The starting design is an antibody Fv, a pair of heavy and light variable domains, set against a PepSY domain-containing protein from Algoriphagus. It sits across the strand and loop at the C-terminal end of the sequence shown and reaches over to a neighbouring strand. All structures and binding effects described here are model predictions, and none is an experimental finding.

Target sequence: MKTSIKLFTLILFTFLMACSSTDAEDPLDVFREIAYNSLTATEKSSLIGDWKEAEVGSWVDGYYLVSFATKDDSTLGPIRVVVDPVRGVVIEKLPRF

Starting design: VH: EVQLVESGGGLVQPGGSLRLSCAASGFTDDDTFIHWVRQAPGKGLEWVARILPDLDITNYADSVKGRFTISADTSKNTAYLQMNSLRAEDTAVYYCARPKGFESSYLLDYWGQGTLVTVSS VL: DIQMTQSPSSLSASVGDRVTITCRASQDIDYFLAWYQQKPGKAPKLLIYSASTLQSGVPSRFSGSGSGTDFTLTISSLQPEDFATYYCQQLLSTSRTFGQGTKVEIK

Co-folded model of the target and the binder:
């Protein structure tokens, strides 16, 4: 009984560590990918880093804002895409600077 | 050549109903928002509603929520504004407008000629 | 809905004058603002978006500035064809509200 509880606790701890660090996908990656797939080839070529590095934040009206860093950010700002998280679709792309 | 043509305007009594049409031609297959914007005689512009036709995503101004319904028939490239419980203050020229395409979906680049709605007893 | 308030309601100016029109939002809209020009009997024409970006084909005498709640449209040297009514529109929320308009008359 005591040994089984200790082993169960250790197994649960390793699952939580694995889920929180390596094996669990970021639940927002689905929205990053949706936004990324809406980009043109030119836009994709301008990105700094991988699409999984995009910032996801709240937007107005219950939407999400997915922001991609680009090599032109100092002049044009990031590429920003508005996603409807309920429907899982892009509804608009914000203007750059 | 791209065109937006409004139709269905006319004289209607308060409390009545009217359906406006916005026929689009010459645009690409890109789905984008279709907007209605109205202008009362001698007054400014008032945004009314928008629809993203393929996804049936709609948004309304507070002044028309619950009374107006925007819809679309993609097979006809036509958006509609069903106006119910009409009031004198709904008297306006109604424009439809849209962006050039999805890449600039926040802009109103193309406008129709407008159709006049008069709500009077 | 976000309220947009323009000032002045109307103004008169001479050809060559610098004209300034202001627009105030009821809440922070960042730079999500457009300016339109409308001549009598015509549909509006987009001039400026993102507060300061000129639409293609718009003369360089038009400029926009501001962010947050306070925005300005400037015509650096007024021309006779600039007689029109000007509107701001917020682009932040899905209810794309307009200001009430500013009528510019040539003296």
């Amino acid at each position: 009984m005591k040994t089984s509880i200790k082993l169960f606790t250790l197994i649960l701890f390793t699952f939580l560590m694995a889920c929180s660090s390596t094996d669990a996908e970021d639940p927002l990656d689905v929205f990053r990918e949706i936004a990324y797939n809406s980009l043109t080839a030119t836009e994709k070529s301008s990105l700094i880093g991988d699409w999984k590095e995009a910032e996801v934040g709240s937007w107005v009206d219950g939407y999400y804002l997915v922001s991609f860093a680009t090599k032109d950010d100092s002049t044009l700002g990031p590429i920003r895409v508005v996603v409807d998280p309920v429907r899982g679709v892009v509804i608009e792309k914000l203007p750059r600077f | 050549e791209v065109q937006l043509v409004e139709s269905g305007g006319g004289l209607v009594q308060p409390g009545g109903s009217l359906r406006l049409s916005c026929a689009a031609s010459g645009f690409t297959d890109d789905d984008t928002f279709i907007h209605w914007v109205r202008q009362a005689p001698g007054k400014g512009l008032e945004w009314v509603a928008r629809i993203l036709p393929d996804l049936d995503i709609t948004n309304y101004a507070d002044s028309v929520k619950g009374r107006f319904t925007i819809s679309a028939d993609t097979s006809k490239n036509t958006a509609y504004l069903q106006m119910n419980s009409l009031r004198a203050e709904d008297t306006a020229v109604y424009y439809c407008a849209r962006p050039k395409g999805f890449e600039s979906s926040y802009l109103l680049d193309y406008w129709g000629q407008g159709t006049l709605v008069t709500v009077s007893s | 809905d976000i309220q947009m308030t323009q000032s002045p309601s109307s103004l008169s100016a001479s050809v060559g004058d610098r004209v300034t029109i202001t627009c105030r939002a009821s809440q922070d809209i960042d730079y999500f603002l457009a300016w339109y020009q409308q001549k009598p009997g015509k549909a509006p024409k987009l001039l400026i978006y993102s507060a300061s970006t000129l639409q293609s084909g718009v003369p360089s005498r038009f400029s926009g500035s501001g962010s947050g709640t306070d925005f300005t449209l400037t015509i650096s040297s007024l021309q006779p064809e600039d007689f029109a009514t000007y509107y701001c529109q917020q682009l932040l929320s899905t209810s794309r509200t307009f200001g009430q308009g500013t009528k510019v008359e040539i003296k």

Residues are numbered sequentially along each chain, not by an antibody numbering scheme. The heavy chain covers the target's strand from Val89 to Lys93, with heavy Phe33 on Ile91 and heavy Phe102 lying along Val90 to Lys93. The target's Glu92 forms salt bridges with heavy Arg50 and light Arg96, and its Lys93 pairs with heavy Glu103. The light chain meets the target's Trp59 to Asp61, Arg80 and the tail ending at Phe97. Each candidate is built on the parent sequence, the best design so far, and compared with it.

The first candidate combines heavy Phe33 to Trp in CDR-H1 with heavy Ser104 to Arg in CDR-H3. It comes out ahead in the prediction and becomes the parent sequence. Trp33 keeps the packing on the target's Ile91 and adds a hydrogen bond to that residue's backbone, something the indole NH can do and a phenyl ring cannot. Neither Ser nor Arg at heavy 104 holds a steady contact. Trp is therefore the likelier source of the gain, though the two are not tested separately.

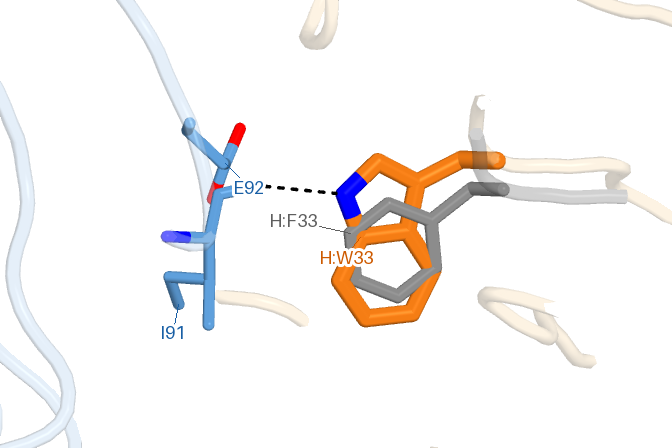
Heavy Phe33 to Trp beside the target's Ile91 and Glu92, with the old side chain in gray, the new one in orange and target residues in blue. Only one of the repeated predictions is pictured each time, with dashes for its possible hydrogen bonds; the text follows the consensus of the predictions, so the two can differ.

Next come heavy Leu55 to Met and Ile57 to Glu in CDR-H2, with light Thr53 to Leu in CDR-L2. The candidate ranks far worse and is dropped. In the parent, heavy Leu55 rests on the target's Val89, heavy Ile57 lies against Arg87, and light Thr53 grazes Phe97. The candidate cannot be placed reliably, so its new contacts are unknown. Putting a charge where a hydrophobic side chain sat may be costly even beside an arginine, but any of the three could be responsible.

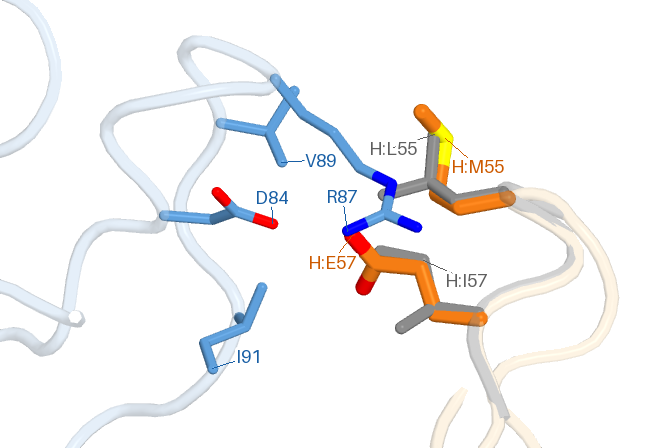
Heavy Ile57 to Glu and Leu55 to Met, overlaid on the parent's pose, with the target's Asp84, Arg87, Val89 and Ile91.

With heavy Leu55 to Val and light Leu92 to Gly, predicted affinity decreases, and neither is kept. Val55 still reaches the target's Val89, but Gly92 in CDR-L3 gives up the packing on Trp59 and only brushes Val60. Light Thr94 also loses its backbone hydrogen bond to the target's Asp61. New contacts, from heavy Leu52 to Ile91 and from light Ser50 to the backbone of the target's Arg96, apparently do not compensate. Lost cover over Trp59 is a plausible cause, although the Val may contribute.

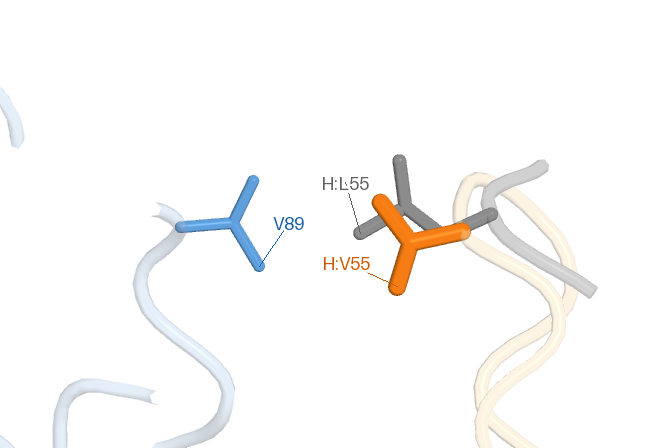
Heavy Leu55 to Val next to the target's Val89.

Another candidate carries heavy Ile57 to Met, Phe102 to Met and Leu107 to Tyr. The set is predicted to be deleterious, so the parent stands. Met57 extends from the target's Arg87 to Asp84 and Ile91, heavy Leu55 gains a backbone hydrogen bond to Arg87, and Tyr107 sits on Pro95 as Leu did. Met102, however, touches only Ile91, where Phe spanned Val90 to Lys93. That thinner coverage of the strand may matter, but the replacements cannot be separated.

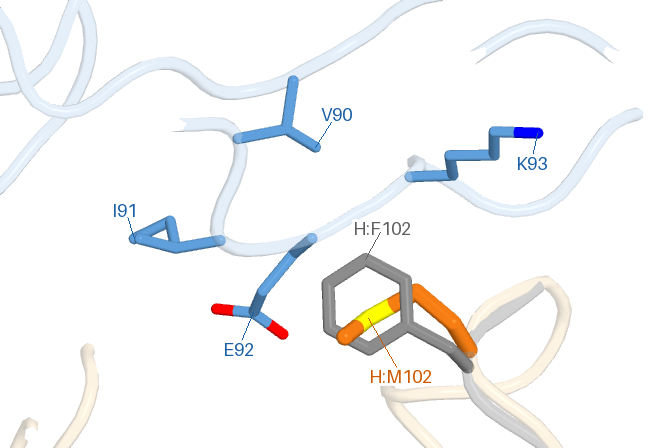
Heavy Phe102 to Met along the target's Val90, Ile91, Glu92 and Lys93.

Light Leu92 to Phe, on its own, is predicted to be neutral and is not adopted. The ring lies on the target's Trp59 and Val60 just as Leu does, while heavy Phe102 slips off Lys93. The patch seems to have room for an aromatic group without rewarding it.

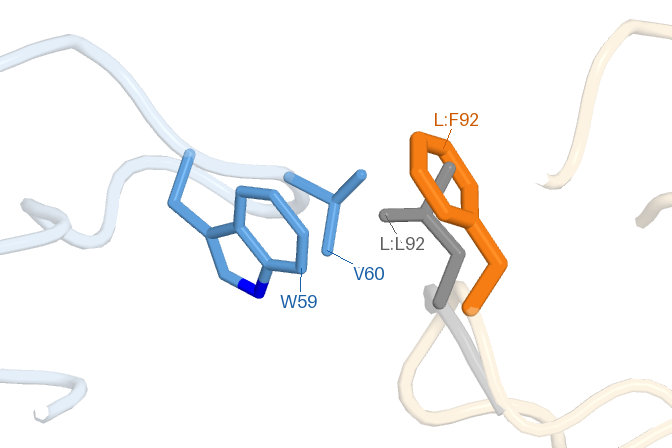
Light Leu92 to Phe against the target's Trp59 and Val60.

Light Thr53 to Ser ranks about level with the parent, which stays. Both residues make only glancing contact with the target's Phe97, so the methyl group that Ser lacks probably has little to do at this edge of the interface.

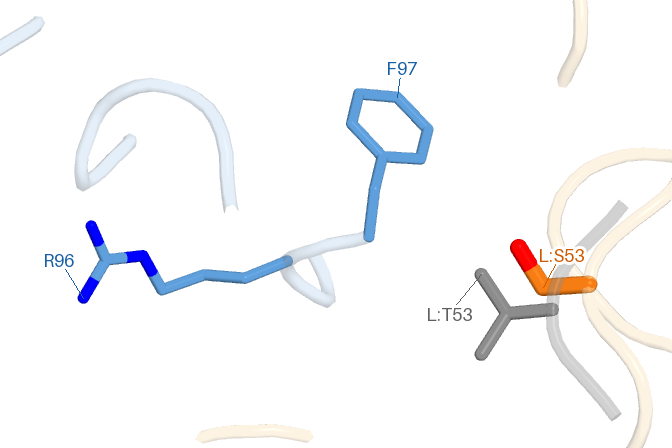
Light Thr53 to Ser near the target's Arg96 and Phe97.

In CDR-L1, light Tyr31 to Gln is predicted to be harmless, though it brings no gain and is set aside. Tyr hydrogen-bonds to the target's Arg80 and lies against both Arg80 and Phe97, whereas Gln keeps just a faint touch on Phe97. The contacts do not explain why so visible a loss costs so little.

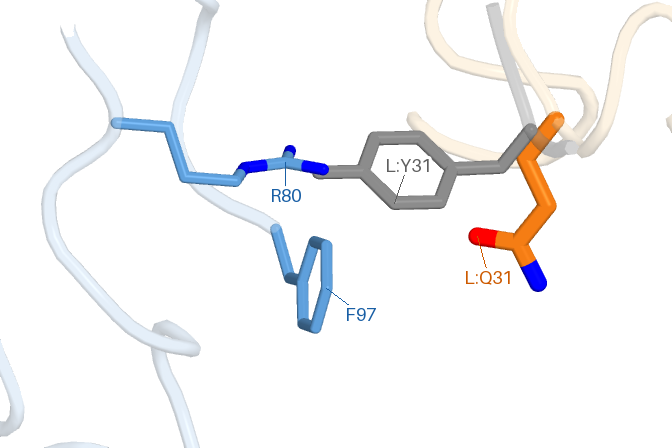
Light Tyr31 to Gln with the target's Arg80 and Phe97.

Light Leu92 to Ile leaves predicted affinity essentially unchanged, and Leu remains. The branched isomer covers the same target residues, Trp59 and Val60. Together with the Phe result, this suggests that the exact shape of a sizeable hydrophobic side chain matters little here.

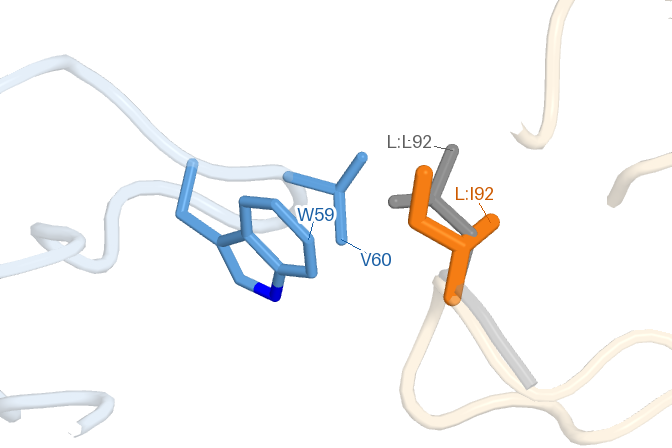
Light Leu92 to Ile against the target's Trp59 and Val60.

Heavy Tyr106 to Val, in CDR-H3, is predicted to be beneficial and enters the parent sequence. Val keeps Tyr's contacts with the target's Glu92 and Pro95 but no longer reaches Leu94. The larger change is elsewhere in the loop. Heavy Phe102 leaves Val90, Ile91 and Glu92, while heavy Arg104 moves in to hydrogen-bond with the backbone of Val90 and lie against Ile91. The smaller residue seems to let the loop settle differently on the strand, a gain that survives heavy Glu103 drawing close to the like-charged Glu43 of the target.

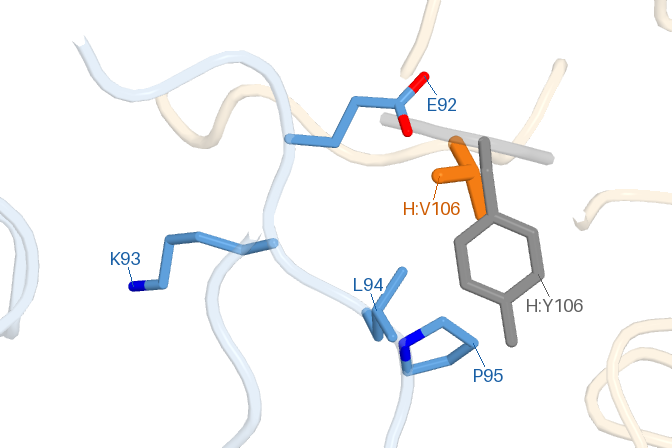
Heavy Tyr106 to Val with the target's Glu92, Lys93, Leu94 and Pro95.

On this new parent, light Thr53 to Ser is tried again. It is predicted to be neutral and is not retained. Ser now sits properly against the target's Phe97, which Thr only skims, but the closer contact brings no evident benefit.

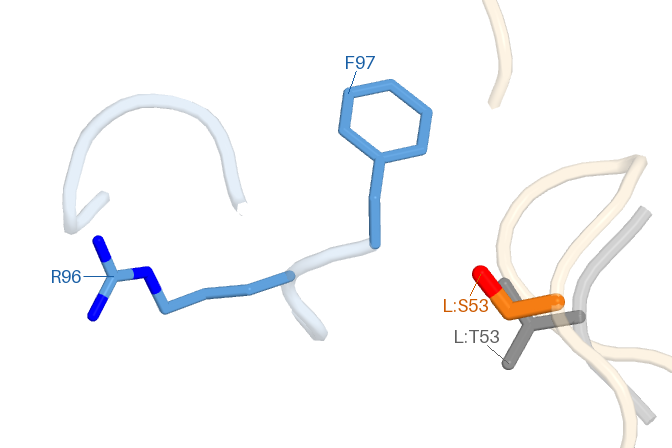
Light Thr53 to Ser beside the target's Arg96 and Phe97.

Light Leu92 to Phe also returns, and comes out even in the prediction, leaving the parent as it is. Phe again covers the target's Trp59 and Val60, and light Thr53 settles onto Phe97. The rearranged CDR-H3 does not appear to have changed this position's tolerance.

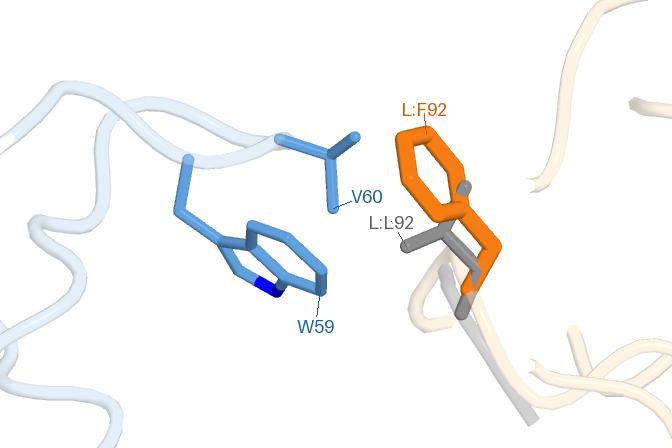
Light Leu92 to Phe over the target's Trp59 and Val60.

Heavy Arg50 to Gln in CDR-H2 is then paired with light Tyr49 to Gly in the framework. Predicted affinity decreases sharply, and the pair is discarded. In the parent, Arg50 forms a salt bridge with the target's Glu92 and Tyr49 rests on Pro95. No dependable pose emerges for the candidate. Gln cannot supply the charge and Gly has no ring to set against the proline, so either loss, or both, could account for the drop.

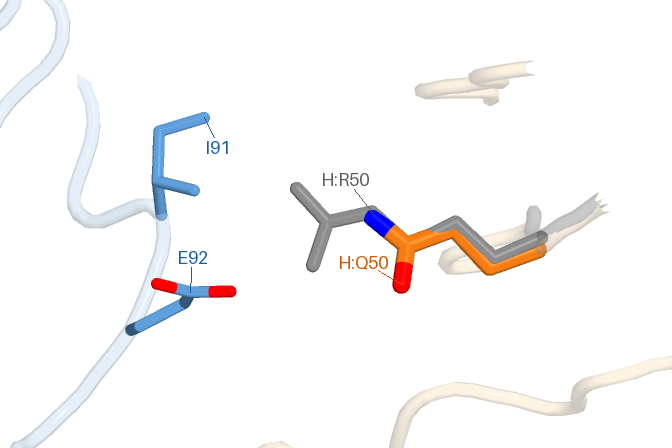
Heavy Arg50 to Gln, overlaid on the parent's pose, with the target's Ile91 and Glu92.

Heavy Trp33 to Ile is predicted to be very harmful, so Trp stays. Ile makes no lasting contact with the target, losing both the packing on Ile91 and the hydrogen bond to its backbone. Heavy Leu52 moves onto Ile91, light Thr53 onto Phe97, and heavy Glu103 away from Glu43, yet none of this rescues the candidate. As a lone replacement, it shows that position 33 matters in the model. Hydrophobicity is evidently not enough, and the site probably needs the reach of a ring, ideally one with a hydrogen bond donor.

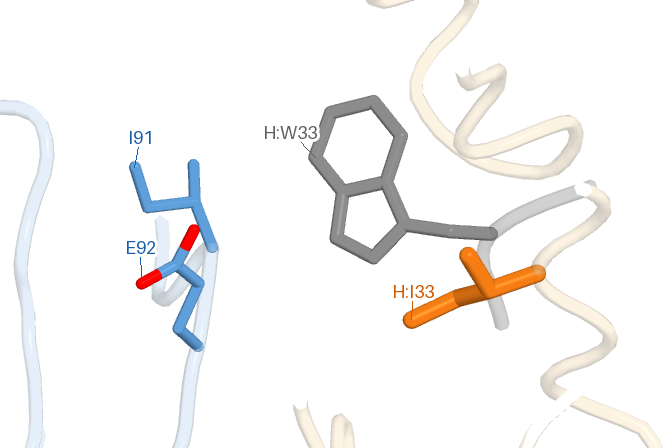
Heavy Trp33 to Ile beside the target's Ile91 and Glu92.

With light Phe32 to Leu in CDR-L1, predicted affinity increases, and the replacement is carried forward. Leu touches the same target residues as Phe, Trp59 and Leu94, so the contacts alone give no explanation. A smaller, more flexible side chain may simply fit between them more comfortably.

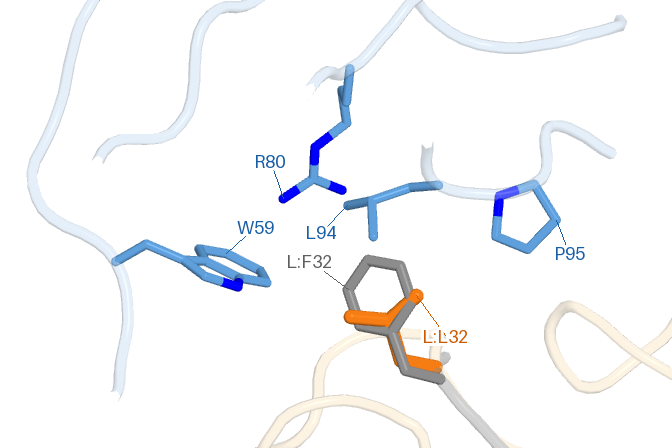
Light Phe32 to Leu among the target's Trp59, Arg80, Leu94 and Pro95.

The next candidate joins heavy Phe102 to Gly with light Ser52 to Lys and light Leu92 to Phe. It ranks better, and all three are kept. Heavy Phe102 has no stable contact in this parent, and neither does Gly, so removing the ring sacrifices no packing on the target. Lys52 in CDR-L2 lies against the target's Phe97, which Ser hardly reached. Phe92 keeps the packing on Trp59 and Val60 and adds a hydrogen bond from its backbone to Trp59, while light Leu32 extends to Pro95. Phe92 alone was neutral on earlier parents, which points to the other replacements or to the combination.

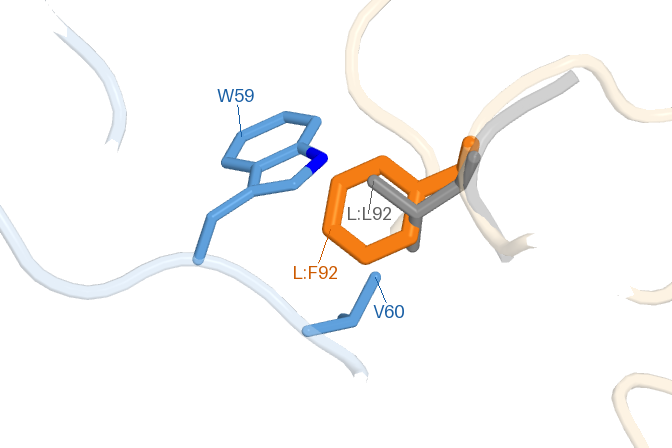
Light Leu92 to Phe alongside the target's Trp59 and Val60.

This is the best design overall, and it comes out far ahead of the start in the prediction, with a confidently modelled interface. It carries heavy Trp33, Gly102, Arg104 and Val106, and light Leu32, Lys52 and Phe92.

Final design: VH: EVQLVESGGGLVQPGGSLRLSCAASGFTDDDTWIHWVRQAPGKGLEWVARILPDLDITNYADSVKGRFTISADTSKNTAYLQMNSLRAEDTAVYYCARPKGGERSVLLDYWGQGTLVTVSS VL: DIQMTQSPSSLSASVGDRVTITCRASQDIDYLLAWYQQKPGKAPKLLIYSAKTLQSGVPSRFSGSGSGTDFTLTISSLQPEDFATYYCQQLFSTSRTFGQGTKVEIK

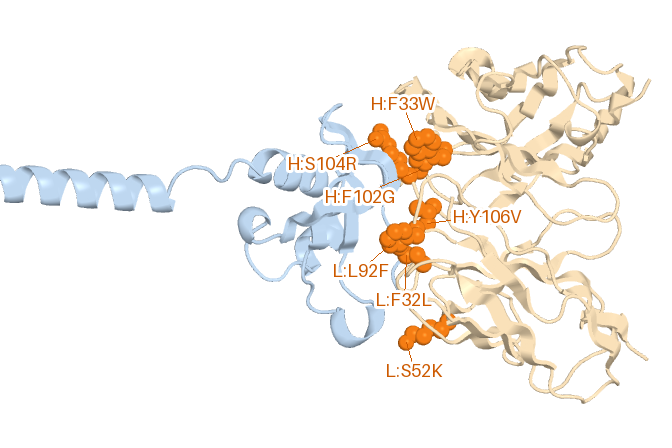
The whole final complex, with the target in pale blue, the binder in pale orange and the side chains that differ from the start as orange spheres.

The predictions favor a binder that grips the target's Val90 to Lys93 strand through both side chains and backbone. The clearest preference is Trp at heavy 33, packing on Ile91 and hydrogen-bonding to its backbone. A compact Val at heavy 106 is favored over Tyr, apparently because it lets heavy Arg104 reach the same strand, after which heavy 102 can do without a ring. The best design also keeps complementary charges, with heavy Arg50 and light Arg96 on the target's Glu92 and heavy Glu103 on Lys93, though none is tested alone.

Around that core, the target's Trp59, Val60, Leu94 and Pro95 suit hydrophobic cover: Leu in preference to Phe at light 32, and Leu, Ile or Phe at light 92. The rim near Phe97 is more forgiving, accepting Gln at light 31 and Ser at light 53. The plainest thing to avoid is Ile at heavy 33. With less certainty, since each comes from a combined candidate, the predictions also discourage removing the charge at heavy 50, stripping light 49 or 92 down to Gly, and disturbing the hydrophobic pair at heavy 55 and 57.